A nanobody against Salmonella typhi cobalt-precorrin-7 C(5)-methyltransferase

The surface this nanobody covered on Salmonella typhi cobalt-precorrin-7 C(5)-methyltransferase was a patch of strands bearing leucines and a tryptophan, bordered by loops rich in charged residues. All structures and outcomes here were computed, so experiments might show different effects on binding.

The target sequence was: MLTVVGMGPAGRHLMTPAALEAIDHADALAGGKRHLAQFPAFGGERFTLGADIGALLSWIAARRDKGIVVLASGDPLFYGIGTRLVAHFGIEQVRIIPGISAVQYLCAQAGIDMNDMWLTSSHGRCVSFEQLANHRKVAMVTDARCGPREIARELVARGKGHRLMVIGENLAMENERIHWLPVSAVNADYEMNAVVILDER

The starting nanobody, numbered sequentially rather than by an antibody scheme, was: DVQLVESGGGLVQAGGSLRLSCAASGFTFSRYPMYWGRQAPGKGREWVSGIDPRGGSTYYADSVKGRFTISRDNAKNTLYLQMNNLKPEDTALYYCARLDVPYYPSTYWGQGTQVTVSS

Folding the sequences together gives this model.
Amino acid sequence: MLTVVGMGPAGRHLMTPAALEAIDHADALAGGKRHLAQFPAFGGERFTLGADIGALLSWIAARRDKGIVVLASGDPLFYGIGTRLVAHFGIEQVRIIPGISAVQYLCAQAGIDMNDMWLTSSHGRCVSFEQLANHRKVAMVTDARCGPREIARELVARGKGHRLMVIGENLAMENERIHWLPVSAVNADYEMNAVVILDER
Amino acid sequence: DVQLVESGGGLVQAGGSLRLSCAASGFTFSRYPMYWGRQAPGKGREWVSGIDPRGGSTYYADSVKGRFTISRDNAKNTLYLQMNNLKPEDTALYYCARLDVPYYPSTYWGQGTQVTVSS
Repeated sequence: MLTVVGMGPAGRHLMTPAALEAIDHADALAGGKRHLAQFPAFGGERFTLGADIGALLSWIAARRDKGIVVLASGDPLFYGIGTRLVAHFGIEQVRIIPGISAVQYLCAQAGIDMNDMWLTSSHGRCVSFEQLANHRKVAMVTDARCGPREIARELVARGKGHRLMVIGENLAMENERIHWLPVSAVNADYEMNAVVILDER
Repeated sequence: DVQLVESGGGLVQAGGSLRLSCAASGFTFSRYPMYWGRQAPGKGREWVSGIDPRGGSTYYADSVKGRFTISRDNAKNTLYLQMNNLKPEDTALYYCARLDVPYYPSTYWGQGTQVTVSS
């Protein structure tokens, strides 16, 4: 049985009881080094996930008779490892336990209503800036290649510099910072972040 | 009733300083991001500076960076703008603003205080 659990934005206090129960009953645990470090007492087999997803897939395939839990950052299906595992093994072979996404957490901290929000990501490649500009309420996770500064430049170029960008930096960590800026004032690099971009009413 | 009342404007020579204040009432001041904006004669309103609800982060338009300092005193429900090395281009009606973000952002503006910088 393959289960993918969402870790939420940070520490165990924001994980669901269902995720913790699945980990407790697992024969084997796979995840990034930082995530595995949160379960030092786990007595079963471990797999440290690096850049090589193929190694993870082979490791899982060799253990079809075992209860395997894979740790996903935030939520498994919000631009996460769960999507890759479902695509490879099929939905009938993968149990998903949701977690709190970085976007959900940021909205809670900023008091932002999530209704009618267009959810996207700049992961791997920049998002369609035309589509971004055409949505009045956008939430996304970013990466180093296409972060708040690059997104802001593209929105300014499209006449959207007046919009508000709420940037959640290092969410749910000790050094968490939340920034409220007009897009036109976004000119810095940020550590790990998620953003919400809002047009005026 | 939400009220934002700006004060501290006046006439000052280029190179001088002023400190603007904005007294807030009718809402929980410490829960809202706050801005300063300005409107020069014949121009639209321009964002000048912003501050997060608890004062931990401050932001500035490039035209005022290094010369202006935004701050807040949440115990006194007051927003401040310290303006140094003033230039004639800084002449404007200065407004404080509360940023509301629950569904779409909207901005509640005060009446403004006039700053005039003579050369």

The binder's CDR1 and CDR2 gathered around target Trp180, while CDR3 stretched from target Ile112 to the target's C-terminal tail. A script made replacements in the best design so far, called the parent.

The first trial was Pro105Leu, at a CDR3 proline that rested against target Leu164, Leu198, Asp199 and Glu200. It ranked level with the parent and was dropped. Leucine kept Leu164 and made a backbone hydrogen bond to Asp199 but lost Leu198 and Glu200, so gains and losses may have cancelled.

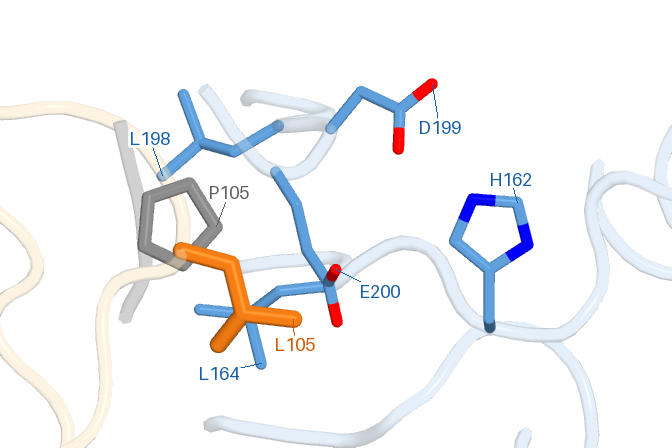
Pro105Leu, with the old side chain gray, the new one orange, and target residues including Leu164 and Asp199 blue. Here and below, any dashes link polar atoms that lie close in one sampled model; only those that persist from model to model count as bonds in the text.

The second trial was Gly56Arg + Pro102Gly. The backbone of Gly56, in CDR2, had hydrogen-bonded to target Arg177, and that of Pro102, in CDR3, to the backbone of target Asp113. The pair ranked far better and became the parent. Arg56 lay against Arg177 despite their like charges, and Gly102 kept the Asp113 bond. Added contact surface or a more flexible CDR3 could have helped, but neither replacement was tested alone.

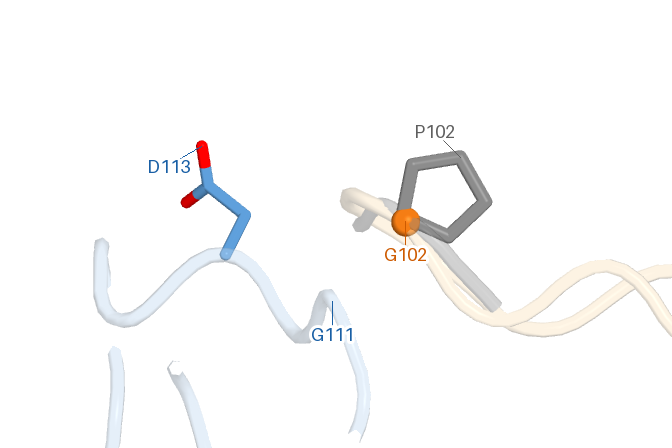
Pro102Gly beside target Gly111 and Asp113.

The third trial, Leu99Ile + Tyr104Ser, changed a CDR3 leucine touching target Leu164 and Trp180 and a tyrosine touching target Arg201. The ranking hardly moved, and the parent stayed. Isoleucine only grazed Leu164, while serine hydrogen-bonded to Arg201. New contacts from binder Tyr35 and Val101 perhaps offset the lost packing.

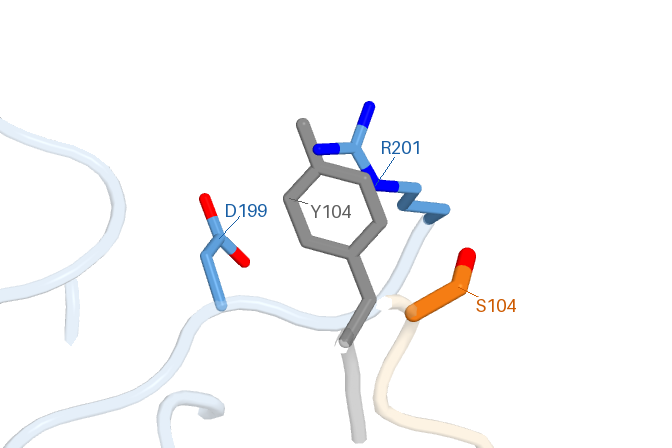
Tyr104Ser with target Asp199 and Arg201.

Next came Tyr104Pro + Pro105Tyr, where the old tyrosine met target Arg201 and the old proline met target Leu164 and the tail. This too ranked about the same and was set aside. Pro104 touched Glu200 and Arg201, while Tyr105 reached target His162 and Arg163 and made backbone hydrogen bonds to the tail. Binder Gly102 and Tyr103, however, lost hydrogen bonds to target Asp113 and Asp116, so one part of CDR3 may have gained at another's expense.

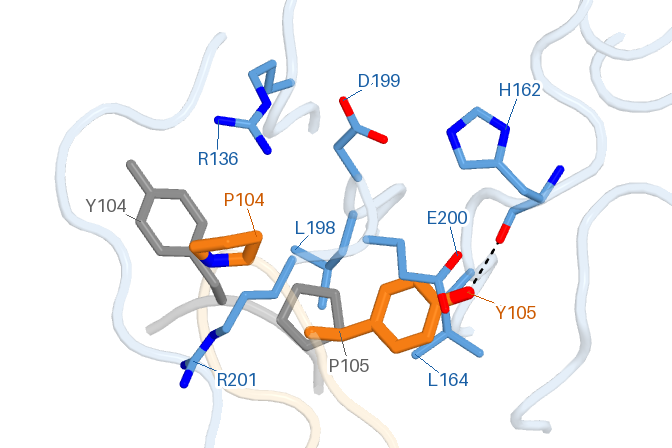
Tyr104Pro + Pro105Tyr among target His162, Leu164, Glu200 and Arg201.

In the fifth trial, Arg56Glu + Leu99Phe, the arginine had leaned on target Arg177 and the leucine on target Leu164 and Trp180. The design ranked far worse. Glu56 formed a salt bridge with Arg177, but Phe99 exchanged Trp180 for target Leu198 and Glu200, and binder Tyr35 and Gly102 lost hydrogen bonds. The larger ring possibly unsettled the interface, though the blame could not be divided. A new salt bridge had not guaranteed an improvement.

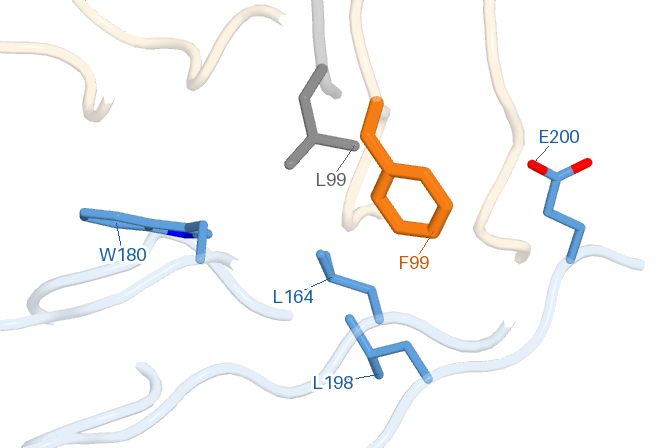
Leu99Phe with target Leu164, Trp180, Leu198 and Glu200.

The sixth trial, Arg56Trp, changed only that neighbour of target Arg177. It ranked slightly better and was carried forward. Tryptophan also lay against Arg177, plausibly keeping a broad contact without the charge repulsion, since aromatic rings pair well with arginine.

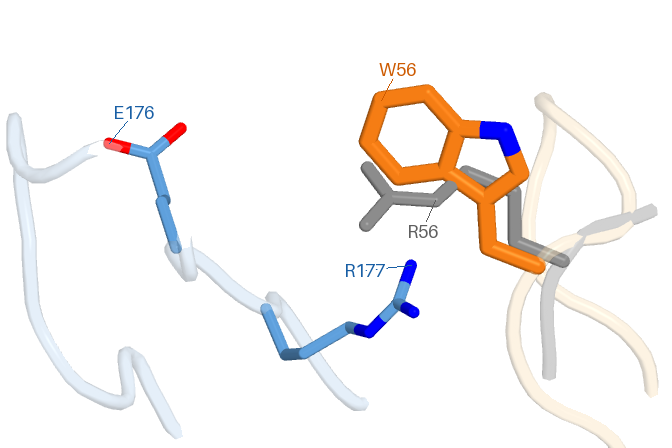
Arg56Trp beside target Glu176 and Arg177.

The seventh trial was Asp100Thr + Pro105Phe, both in CDR3. The aspartate had no lasting contact with the target, and the proline still sat against target Leu164 and the tail. Ranking far better, this became the parent. Phe105 kept the proline's partners, added target Arg163, and formed backbone hydrogen bonds with Asp199 and Arg201. Binder Tyr35, Trp47 and Val101 also gained contacts. The ring probably suited the hydrophobic patch of Leu164 and Leu198. Thr100 found no steady partner, but an indirect contribution could not be excluded.

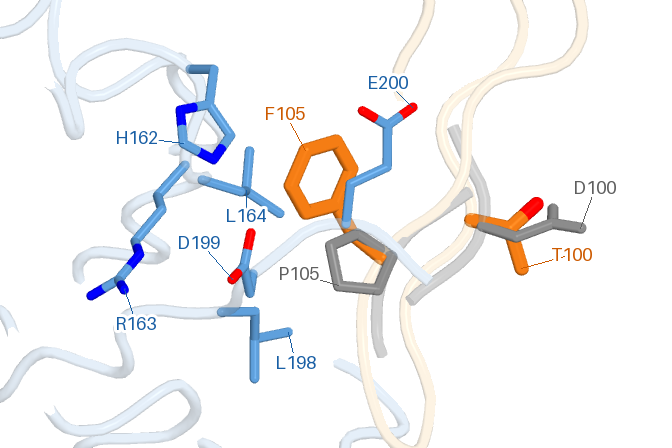
Asp100Thr + Pro105Phe with target Arg163, Leu164, Leu198 and Asp199.

The eighth trial was Tyr103Asp + Phe105Tyr. Tyr103 had lain along target Asp113, Asn115 and Asp116, and Phe105 on the leucine patch. The result ranked on a par with the parent, which was retained. Asp103 made salt bridges with target Arg136 and Lys137 but sat near the negative Asp113, perhaps an even trade. Tyr105 preserved the phenylalanine's contacts and hydrogen-bonded to the backbone of target His162, suggesting that either ring fitted.

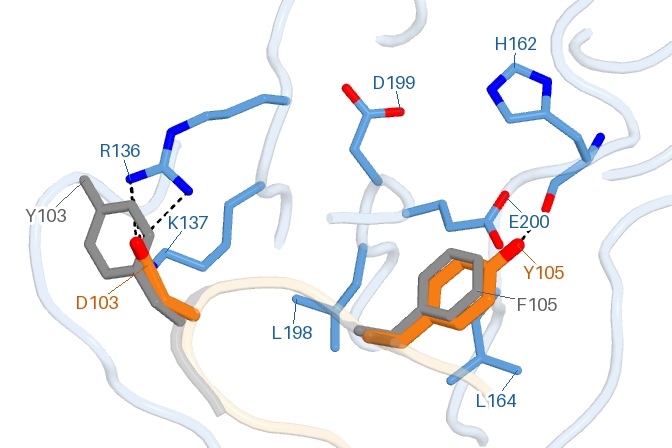
Tyr103Asp + Phe105Tyr with target Arg136, Lys137, His162 and Leu164.

Gly102Lys followed, at the glycine bonded to the backbone of target Asp113. The ranking was essentially unchanged, and glycine stayed. Lysine made the same bond, as proline had, so that contact apparently depended little on the side chain.

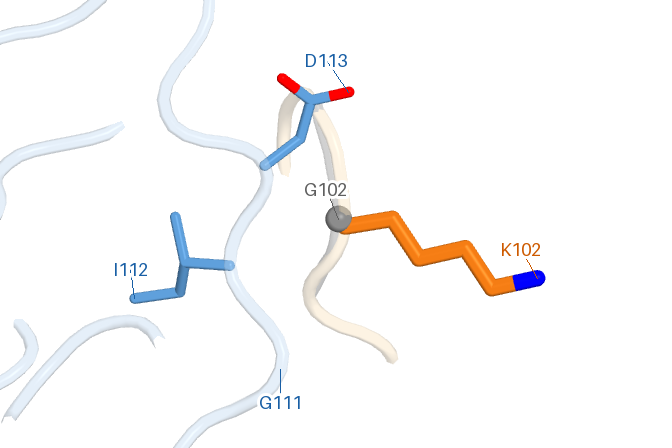
Gly102Lys beside target Gly111, Ile112 and Asp113.

The tenth trial, Tyr104Asp + Phe105Asn, replaced two rings that together covered target Arg136, the leucine patch and the tail. It ranked far worse. The binder could not be placed reliably, so no new contacts could be read. Small polar residues presumably covered this surface poorly, and aspartate may have been repelled by target Asp199 and Glu200.

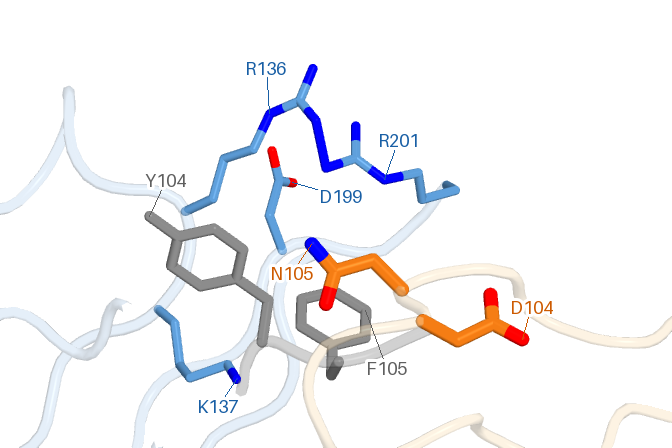
Tyr104Asp + Phe105Asn, with the old binder overlaid on the new pose, near target Arg136, Lys137, Asp199 and Arg201.

In the eleventh trial, Trp56Gly + Phe105Leu, the old residues had touched target Arg177 and the leucine patch with its adjoining tail, respectively. This also ranked far worse. Glycine regained its backbone bond to Arg177, but Leu105 lost target Arg163, Leu198 and Arg201, and binder Leu99 came away from target Leu164 and Trp180. Reduced packing at both sites was the likely cost.

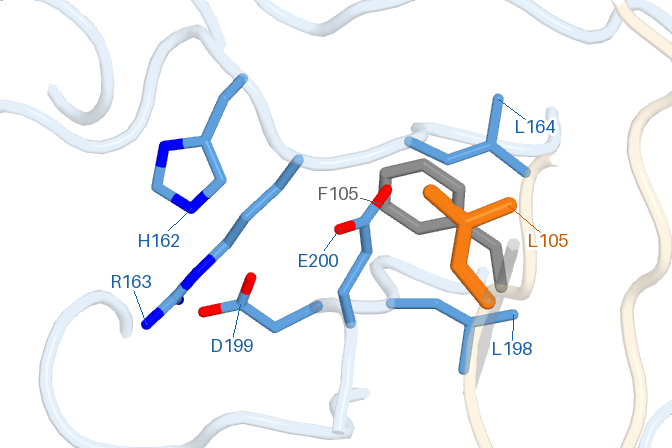
Phe105Leu with target Arg163, Leu164, Leu198 and Glu200.

The twelfth trial, Pro33His, altered a CDR1 proline resting on target Trp180. It ranked worse. Histidine touched Trp180 and added a hydrogen bond to it, but binder Tyr35, Pro53 and Trp56 each lost a contact. The compact proline probably left its neighbours room to settle.

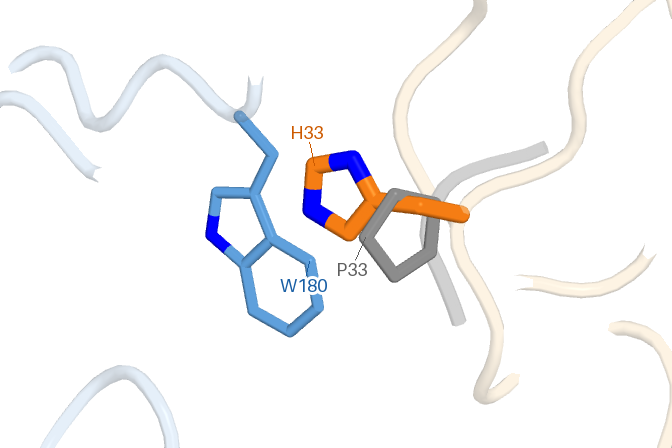
Pro33His beside target Trp180.

Trp56Asp + Phe105Leu returned to the rings on target Arg177 and the leucine patch. The pair ranked worse than the parent. Despite its opposite charge, aspartate scarcely reached Arg177. Leu105 again covered less than phenylalanine, and binder Leu99 again lost its contacts, which suggested that charge could not make up for the missing packing.

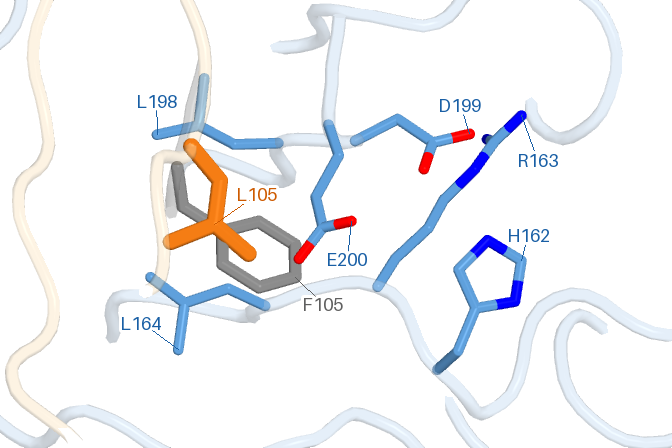
Phe105Leu among target His162, Arg163, Leu164 and Asp199.

The fourteenth trial was Val101Tyr, at a CDR3 valine lying against target Ile112 and Leu198. A worse ranking followed. Tyrosine kept Ile112, reached target Ala110 and Leu164, and hydrogen-bonded to target Trp180, but it left Leu198, and binder Trp47, Tyr59 and Tyr104 lost contacts. Its bulk may have shifted the rest of the binder.

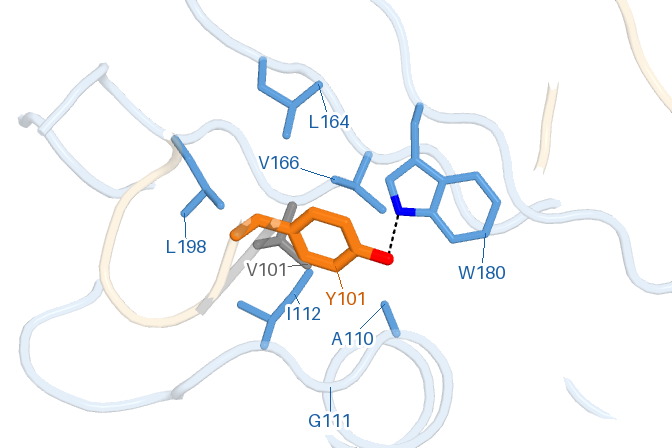
Val101Tyr with target Ala110, Ile112, Leu164, Trp180 and Leu198.

The fifteenth trial was Ser57Tyr + Phe105Arg. The CDR2 serine had only brushed target Arg177 and His179, while the phenylalanine covered the leucine patch. The design ranked far worse and had no dependable placement, so contacts could not explain the result. A charge on the hydrophobic patch or crowding at position 57 were both possible causes.

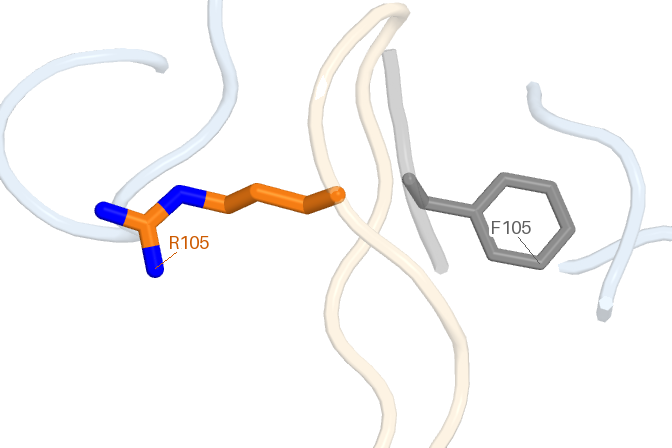
Phe105Arg, with the old binder overlaid on the new pose.

The best design overall came from the seventh trial and carried Gly56Trp + Asp100Thr + Pro102Gly + Pro105Phe. It ranked far better than the start, and its interface was predicted with confidence.

Its sequence was: DVQLVESGGGLVQAGGSLRLSCAASGFTFSRYPMYWGRQAPGKGREWVSGIDPRGWSTYYADSVKGRFTISRDNAKNTLYLQMNNLKPEDTALYYCARLTVGYYFSTYWGQGTQVTVSS

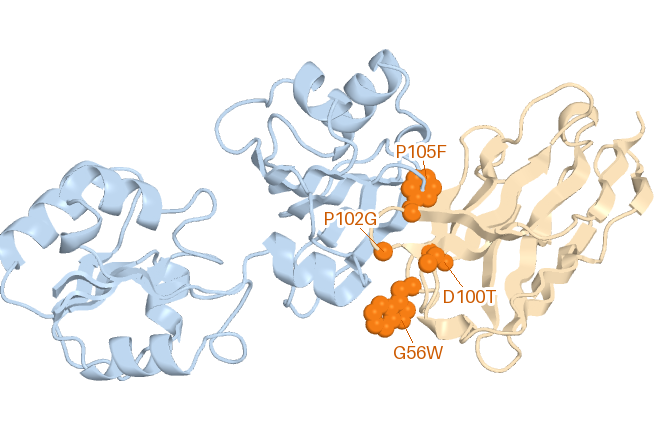
The whole final complex, with the target pale blue, the binder pale orange, and side chains that differ from the start as orange spheres.

Taken together, the predictions favored an aromatic ring at binder position 105, over target Leu164 and Leu198, with its backbone bonded to the tail, although that ring was never tested alone. At position 56 they favored a large side chain against target Arg177, with tryptophan slightly ahead of arginine. Between these sites they preferred the binder's compact Pro33 on target Trp180 and Val101 on target Ile112, with Leu99 bridging target Leu164 and Trp180. Binder Tyr35, Trp47 and Tyr59 supported the interface but were never varied. Positions 102 to 104 tolerated several replacements, with glycine or lysine serving about equally at 102.

The predictions disfavored bulkier residues at 33 and 101, and combinations that traded the ring at 105 for leucine, asparagine or arginine. Neither design with an acid at 56 fared well, though each carried another replacement. On this surface, an added hydrogen bond or salt bridge did not improve the ranking when the surrounding packing was lost.